# Reshaping an antibody interface against HPr

The target is the phosphocarrier protein HPr, from the Terrabacteria group.

Target sequence: MPEIKVRIASPVGLHARPASQFVKAAARHGGPVSIARPGAEPVDARSMLSVLSLAIGHGEEVVITAEGDNADATLAELSRLVSTADA

Starting antibody Fv, its heavy (H:) and light (L:) chains each numbered sequentially: VH: EVQLVESGGGLIQPGGSLRLSCAASGLTLSDYYMHWVRQAPGKGLEWVSVLEDNGNTYYADSVKGRFTISRNNSKNTLYLQMNSLRAEDTAIYYCARDEGLDDDSWGQGTLVTVSS VL: DIQMTQSPSSVSASVGDRVTITCRASQGINDILAWYQQKPGKAPQLLIYAVAFLASGVPPRFSGSGSGTDFTLTITSLQPEDFASYYCQQDDDDGSYTFGGGTKVEIK

Here is the predicted structure of the unmutated complex.
């Protein structure tokens, strides 16, 4: 299963607009997408409730996993979204 | 403290035009998604339009081609230009800030009445 | 556009009652679902975001749940200040924002 490790650049972490943009991008993937703290139990990255429950802050690393066709392209898009410090 | 104050509502005949304003204080409009939402008397909420922080705009089908959302960053003011007004556009119009999460701010609304 | 069907359209209840309001989406949504409270003559206020998270200052008698197409707002012990109209709203990736038709909670 393809996965990527990325550091959250947003000053507010994975919250607010950055989180909703991330969840929407993950939901456009034609298969499962998961996100976790390194070494922790993953949650569904296509669920805003689940993503916010992780309480991921600025500068924290996460592991994102995607399954199915185009998984690598999805991971590249998600990595770009969370690694850009666009306020 | 964040404040949003709508103005520009009034009585207008069908086919007429109005421009609504939403003056903001305590926030910078261009940092947020900004919405217009309307409510006909005695009815529920209806989303009208959004202006994203990047400048993209989207409209409800009922107003597409007639309404235009915009902002003036130096005045920190959001606008809704309403053309070709119809009786069904009669409503209180609210502007609202959208952070994508837990602390939306709404104005108190401005009434638009479209009647012969 | 995704349609949000909200029920009931109104409910009569007493202080202390449990009130349950539902919203059904016309297709699956990604849990970017909010609930708003509106008192007569006032602007709406955000009550719950992302299905189940309480907005700042909202008391814990309010709760939200659901996933996919079916979502619920629950007030576990109705207070006098809770008599208001309630609206769900979805934010989907097509750029549209859709409200439910509303539920008016009235004193019995």
């Amino acid at each position: 299963m393809p996965e990527i490790k990325v550091r959250i650049a947003s000053p507010v972490g994975l919250h607010a607009r950055p989180a909703s943009q991330f969840v929407k991008a993950a939901a456009r993937h034609g298969g499962p997408v998961s996100i976790a703290r390194p070494g922790a139990e993953p949650v569904d990255a296509r669920s805003m409730l689940s993503v916010l429950s992780l309480a991921i802050g600025h500068g924290e690393e996460v592991v994102i996993t995607a399954e199915g066709d185009n998984a690598d392209a999805t991971l590249a898009e998600l990595s770009r979204l969370v690694s850009t410090a666009d306020a | 403290e964040v404040q949003l104050v709508e103005s520009g509502g009034g009585l207008i005949q069908p086919g007429g035009s109005l421009r609504l304003s939403c003056a903001a204080s305590g926030l910078t409009l261009s940092d947020y998604y900004m919405h217009w939402v309307r409510q006909a008397p005695g009815k529920g909420l209806e989303w009208v339009s959004v202006l994203e922080d990047n400048g993209n705009t989207y409209y409800a089908d009922s107003v597409k081609g007639r309404f235009t959302i915009s902002r003036n960053n130096s005045k920190n003011t959001l606008y809704l230009q309403m053309n070709s007004l119809r009786a069904e556009d009669t409503a209180i119009y609210y502007c609202a800030r959208d952070e994508g999460l837990d602390d939306d701010s709404w104005g108190q609304g401005t009434l638009v009445t479209v009647s012969s | 556009d995704i349609q949000m069907t909200q029920s009931p359209s109104s409910v009569s209840a007493s202080v202390g009652d449990r009130v349950t309001i539902t919203c059904r989406a016309s297709q699956g949504i990604n849990d970017i679902l909010a609930w708003y409270q509106q008192k007569p003559g006032k602007a709406p206020q955000l009550l719950i975001y992302a299905v189940a998270f309480l907005a700042s200052g909202v008391p814990p008698r309010f709760s939200g749940s659901g996933s996919g197409t079916d979502f619920t707002l629950t007030i576990t012990s109705l207070q006098p200040e809770d008599f208001a109209s309630y609206y769900c709203q979805q934010d989907d990736d097509d750029g549209s924002y859709t409200f439910g038709g509303g539920t008016k909670v009235e004193i019995k």

All structures and binding changes here are computed predictions, not measurements.

## 1. H:p.Asp98Trp

H:Asp98, in CDR-H3, forms a salt bridge with the target's Arg17 (residues without a prefix belong to HPr). Relative to the starting design, a tryptophan here is predicted to reduce binding. The mutant has no reliable docking position, plausibly because a bulky, neutral ring cannot replace the charge pairing.

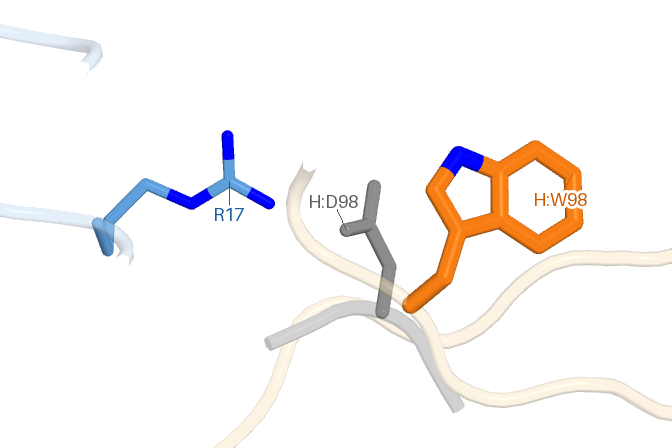
H:p.Asp98Trp overlaid on the earlier pose near Arg17, with the old side chain gray, the new one orange and target residues blue. Throughout, dashed lines are the polar contacts of just the one model drawn; the description keeps to bonds found in a majority of the models.

## 2. L:p.Tyr49Leu

The framework residue L:Tyr49 rests against Leu52. Leucine, placed in the running best, shifts predicted binding unfavorably. The pose becomes uncertain, suggesting that hydrophobicity alone does not replace the reach and flat face of the ring.

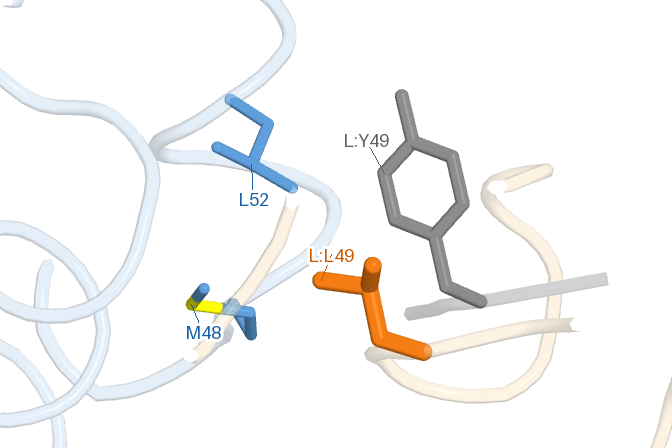
L:p.Tyr49Leu beside HPr's Met48 and Leu52.

## 3. L:p.Asn30Ser

L:Asn30, in CDR-L1, touches Val23 and shares a backbone-to-backbone hydrogen bond with Met48. Computed against the running best, serine is negative for binding. It keeps no stable contact with HPr. Serine has the same backbone groups, so the asparagine side chain may help hold the loop where that bond can form.

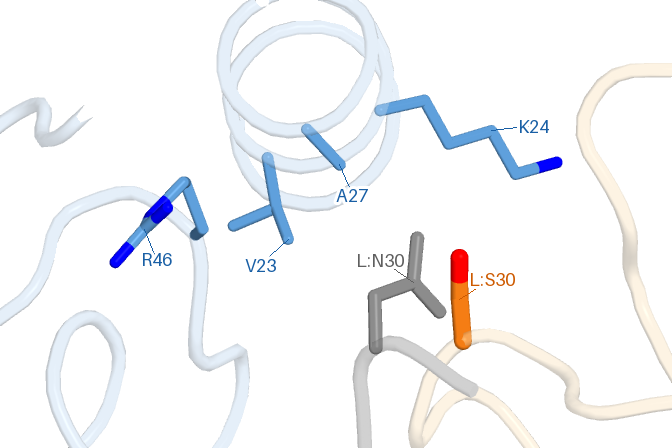
L:p.Asn30Ser with HPr's Val23, Lys24, Ala27 and Arg46.

## 4. L:p.Ile32Val

L:Ile32, also in CDR-L1, nestles against Ser20, Lys24 and Met48. The predicted effect of trimming it to valine is a large drop in binding. No dependable pose emerges. Only one carbon is gone, which suggests that this space needs to be snugly filled.

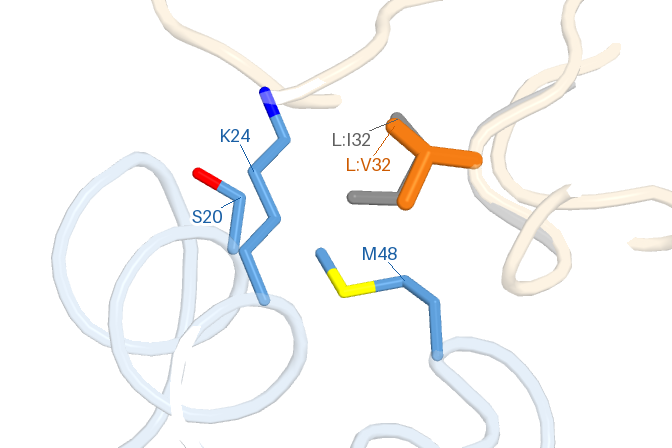
L:p.Ile32Val among HPr's Ser20, Lys24 and Met48.

## 5. H:p.Tyr33Glu, L:p.Ile32Ser and L:p.Tyr49Ile

H:Tyr33, in CDR-H1, lies against Arg17, while L:Ile32 meets Ser20, Lys24 and Met48, and L:Tyr49 covers Leu52. Together, these substitutions shift predicted binding sharply downward. The complex is poorly defined. Losing two rings and an aliphatic side chain probably strips away packing, though the blame cannot be divided among them.

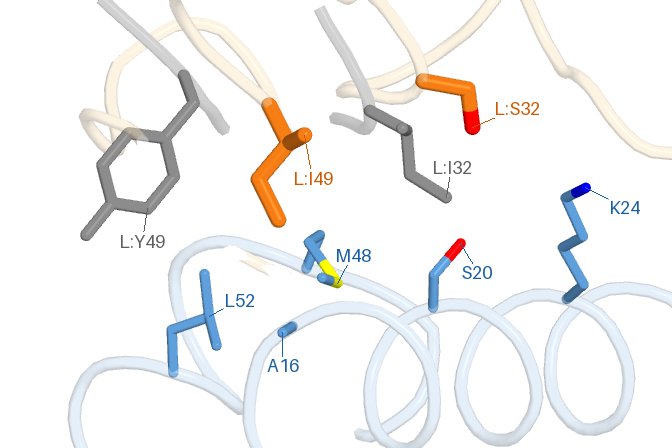
L:p.Ile32Ser and L:p.Tyr49Ile with HPr's Ala16, Ser20, Lys24, Met48 and Leu52.

## 6. H:p.Glu99Tyr, L:p.Asp31Leu and L:p.Asp93Tyr

H:Glu99 makes a backbone hydrogen bond with Arg17. L:Asp31 hydrogen-bonds to Ser47 and leans on Met48, and L:Asp93, in CDR-L3, grazes Lys24 and Arg28. The computed outcome is strongly negative for binding, with no trustworthy pose. Removing three acids near a surface rich in basic residues may cost both charge attraction and the Ser47 bond.

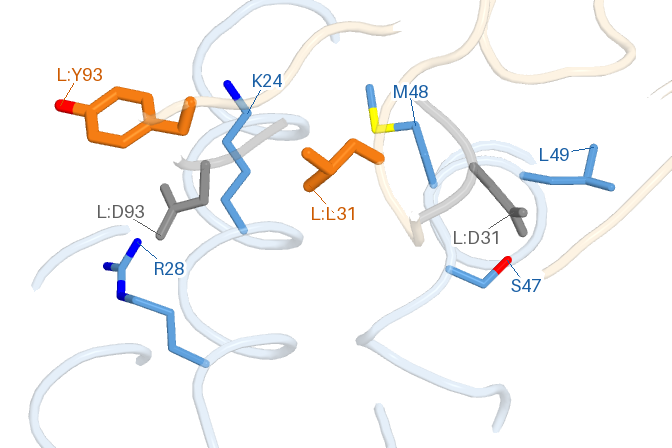
L:p.Asp93Tyr and L:p.Asp31Leu overlaid on the earlier pose, with HPr's Lys24, Arg28, Ser47, Met48 and Leu49.

## 7. L:p.Asp92Asn

L:Asp92, in CDR-L3, only brushes Lys24. Swapping its acid for an amide does essentially nothing to predicted binding, so the starting design remains the running best. Asparagine touches Lys24 just as lightly, and L:Asp31 loses its packing against Met48. The charge at L:92 appears dispensable.

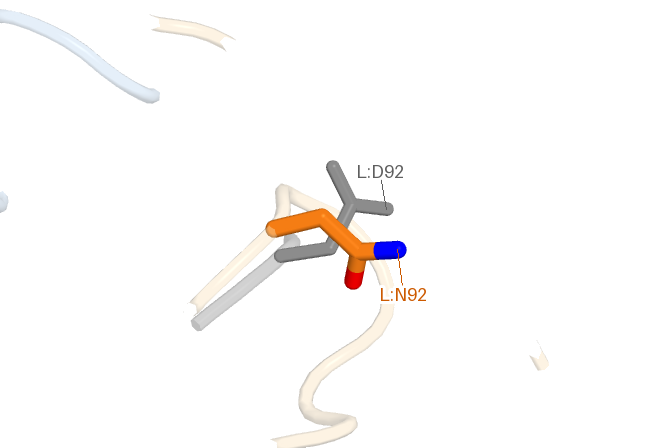
L:p.Asp92Asn, with no target residue close enough to draw.

## 8. L:p.Ile32Asp

This mutant puts an acid where L:Ile32 contacts Ser20, Lys24 and Met48. In the running best, it shifts predicted binding very unfavorably. The antibody finds no settled position. Although Lys24 offers a positive charge, burying a carboxylate beside methionine probably costs more than any pairing returns.

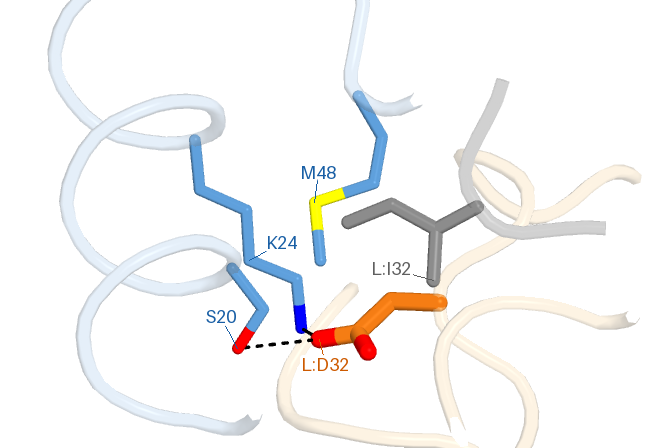
L:p.Ile32Asp among HPr's Ser20, Lys24 and Met48.

## 9. L:p.Asp92Thr

Threonine now replaces L:Asp92, at the fringe of Lys24. The computed outcome is positive for binding, and this mutant becomes the running best. Threonine also only skims Lys24, so the contacts do not explain the gain.

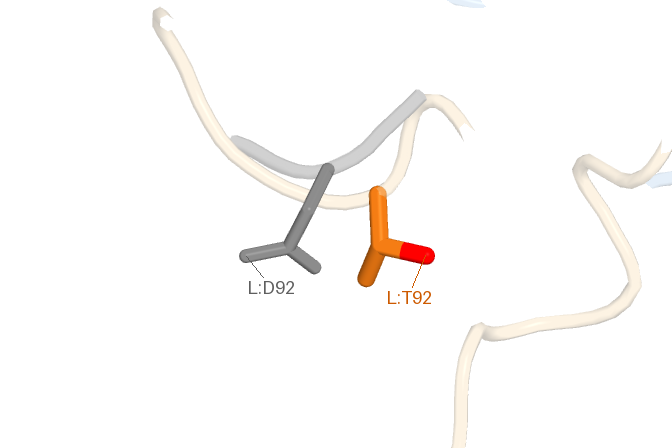
L:p.Asp92Thr, with no target residue close enough to draw.

## 10. L:p.Ile32Leu

In the running best, L:Ile32 sits against Lys24 and Met48. Its isomer leucine is predicted to improve binding, and is carried forward. Leucine keeps both partners, while L:Asp93 gains packing against Arg28. Moving the branch point preserves nonpolar volume and may let the light chain seat more comfortably.

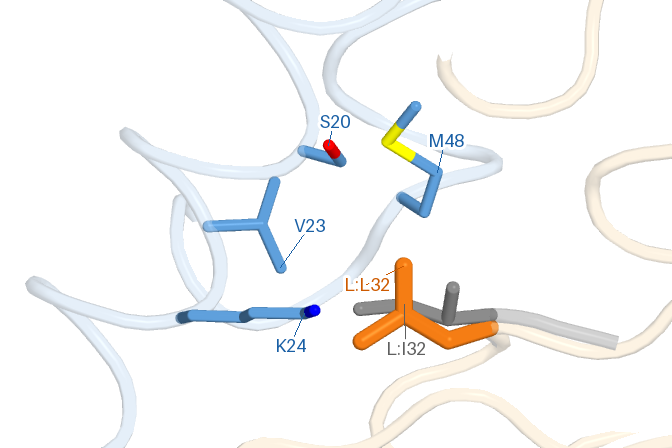
L:p.Ile32Leu with HPr's Ser20, Val23, Lys24 and Met48.

## 11. H:p.Leu101Trp

H:Leu101, in CDR-H3, now makes only glancing contact with Met48. Placing tryptophan here shifts predicted binding unfavorably. The ring reaches His15, Ala16 and Leu52, but L:Val51 loses its contact with Leu49. The added bulk may buy local packing at the expense of the fit elsewhere.

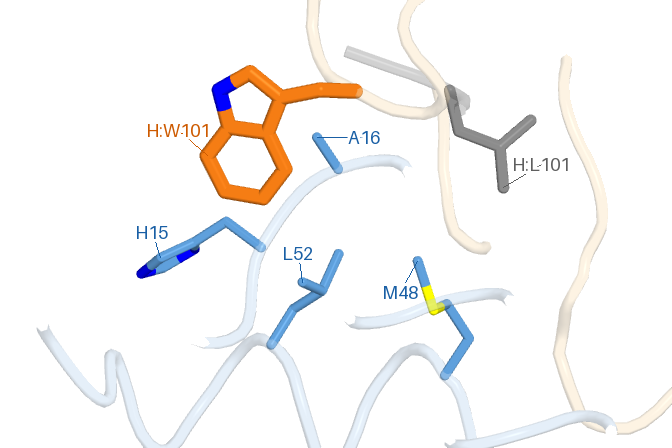
H:p.Leu101Trp with HPr's His15, Ala16, Met48 and Leu52.

## 12. H:p.Asp98Arg, H:p.Asp102Ser and L:p.Tyr49Trp

H:Asp98 pairs with Arg17, H:Asp102 has no consistent partner on HPr, and L:Tyr49 rests on Leu52. Computed against the running best, the trio is strongly negative for binding. Its docking is unresolved. Turning a salt bridge into two facing arginines is a plausible cause, though the other substitutions may contribute.

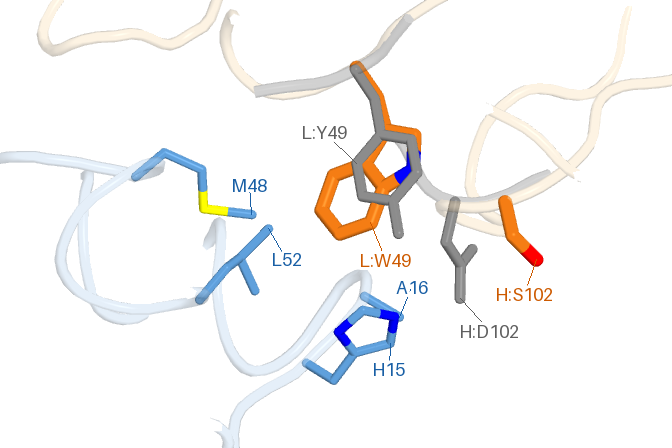
L:p.Tyr49Trp and H:p.Asp102Ser overlaid on the earlier pose, with HPr's His15, Ala16, Met48 and Leu52.

## 13. H:p.Leu101Arg, L:p.Thr92Ser and L:p.Ser96Ile

H:Leu101 grazes Met48, L:Thr92 grazes Lys24, and L:Ser96, in CDR-L3, makes no lasting target contact. This combination improves predicted binding, and all three substitutions join the running best.

H:Arg101 packs against Ala16, L:Ser92 still just brushes Lys24, and L:Ile96 has no regular partner. Elsewhere, L:Asp91 trades its salt bridge with Lys24 for a backbone hydrogen bond, and packing is lost between L:Asn30 and Arg46 and between L:Asp93 and Lys24. Arginine's flexible stem may fit where a rigid tryptophan is awkward, but no mutant isolates its contribution.

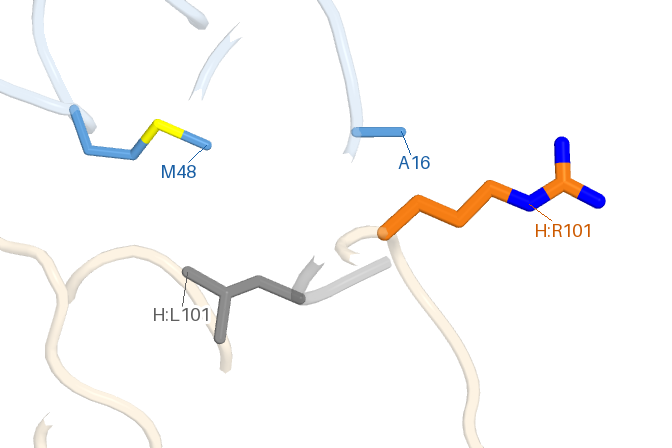
H:p.Leu101Arg beside HPr's Ala16 and Met48.

## 14. L:p.Asp31Phe

L:Asp31 hydrogen-bonds to Ser47 and lies along Ser47, Met48 and Leu49. Phenylalanine, placed in the running best, sends predicted binding steeply down. No clear pose remains. The ring cannot make the carboxylate's hydrogen bonds and is probably too large for so close an approach.

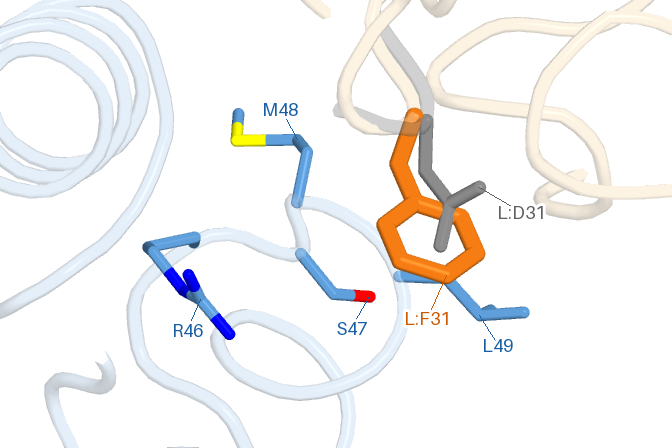
L:p.Asp31Phe overlaid on the earlier pose, with HPr's Arg46, Ser47, Met48 and Leu49.

## 15. H:p.Gly100Arg, L:p.Asn30Asp and L:p.Leu32Phe

H:Gly100 lightly touches Ala16 and Arg17. L:Asn30 hydrogen-bonds to the backbones of Arg46 and Met48, and L:Leu32 fits against Ser20, Lys24 and Met48. The computed outcome is heavily negative for binding, and the arrangement is uncertain. A positive charge near Arg17, the loss of an amide donor or crowding at L:32 could each be responsible.

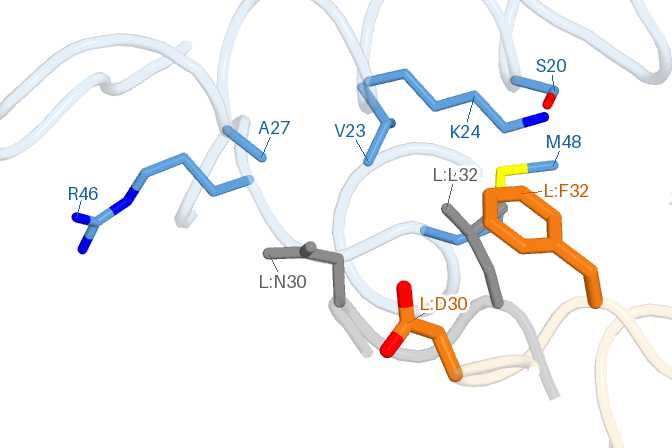
L:p.Leu32Phe and L:p.Asn30Asp with HPr's Ser20, Val23, Lys24, Ala27, Arg46 and Met48.

## 16. L:p.Leu32His

Here L:Leu32 alone changes, amid Ser20, Lys24 and Met48. Relative to the running best, histidine greatly reduces predicted binding. The mutant cannot be placed reliably. A flat, polar ring is likely a poor match for methionine and the hydrocarbon stem of lysine.

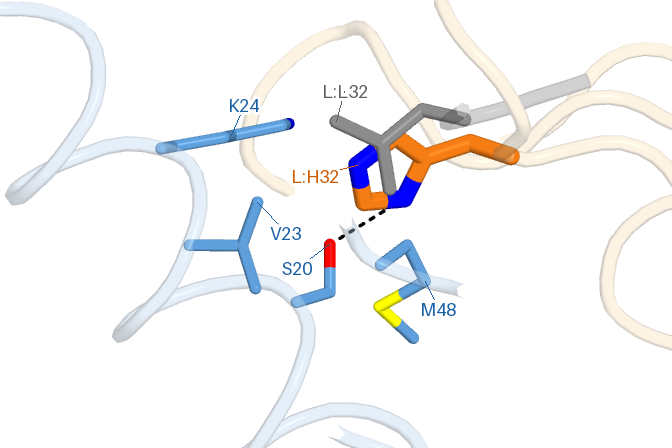
L:p.Leu32His with HPr's Ser20, Val23, Lys24 and Met48.

## What HPr wants from a binder

The overall best is mutant 13, predicted to bind far better than the start and with a confidently modelled interface. Its net substitutions are H:p.Leu101Arg, L:p.Ile32Leu, L:p.Asp92Ser and L:p.Ser96Ile.

Final sequence: VH: EVQLVESGGGLIQPGGSLRLSCAASGLTLSDYYMHWVRQAPGKGLEWVSVLEDNGNTYYADSVKGRFTISRNNSKNTLYLQMNSLRAEDTAIYYCARDEGRDDDSWGQGTLVTVSS VL: DIQMTQSPSSVSASVGDRVTITCRASQGINDLLAWYQQKPGKAPQLLIYAVAFLASGVPPRFSGSGSGTDFTLTITSLQPEDFASYYCQQDSDDGIYTFGGGTKVEIK

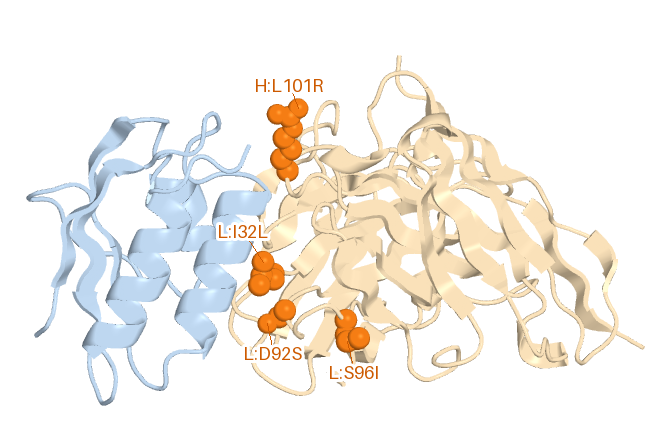
The final complex, with HPr pale blue, the antibody pale orange and side chains that differ from the start as orange spheres.

The predictions favor a closely fitted CDR-L1. At L:32, facing Ser20, Lys24 and Met48, they prefer a medium-sized aliphatic side chain, leucine ahead of isoleucine, while valine, aspartate and histidine each fare far worse. Beside it they favor compact hydrogen-bonding residues: L:Asn30 against the backbone of Arg46 and Met48, and L:Asp31 against Ser47.

Around Arg17, they favor an acid at H:98. The final model also has H:Tyr33 lying against that arginine and hydrogen-bonding to Gln21. The hydrophobic patch of Met48, Leu49 and Leu52 is covered by L:Tyr49, L:Ala50 and L:Phe53, with tyrosine preferred to leucine at L:49 and the other two positions untested.

There appears to be more freedom at the margins. L:92 accepts small, neutral polar residues, and H:101 accepts arginine, at least alongside its two companion substitutions. The predictions argue against removing the acids that meet Arg17 and Ser47, making L:32 smaller or polar, and adding large rings at H:98, H:101 or L:31.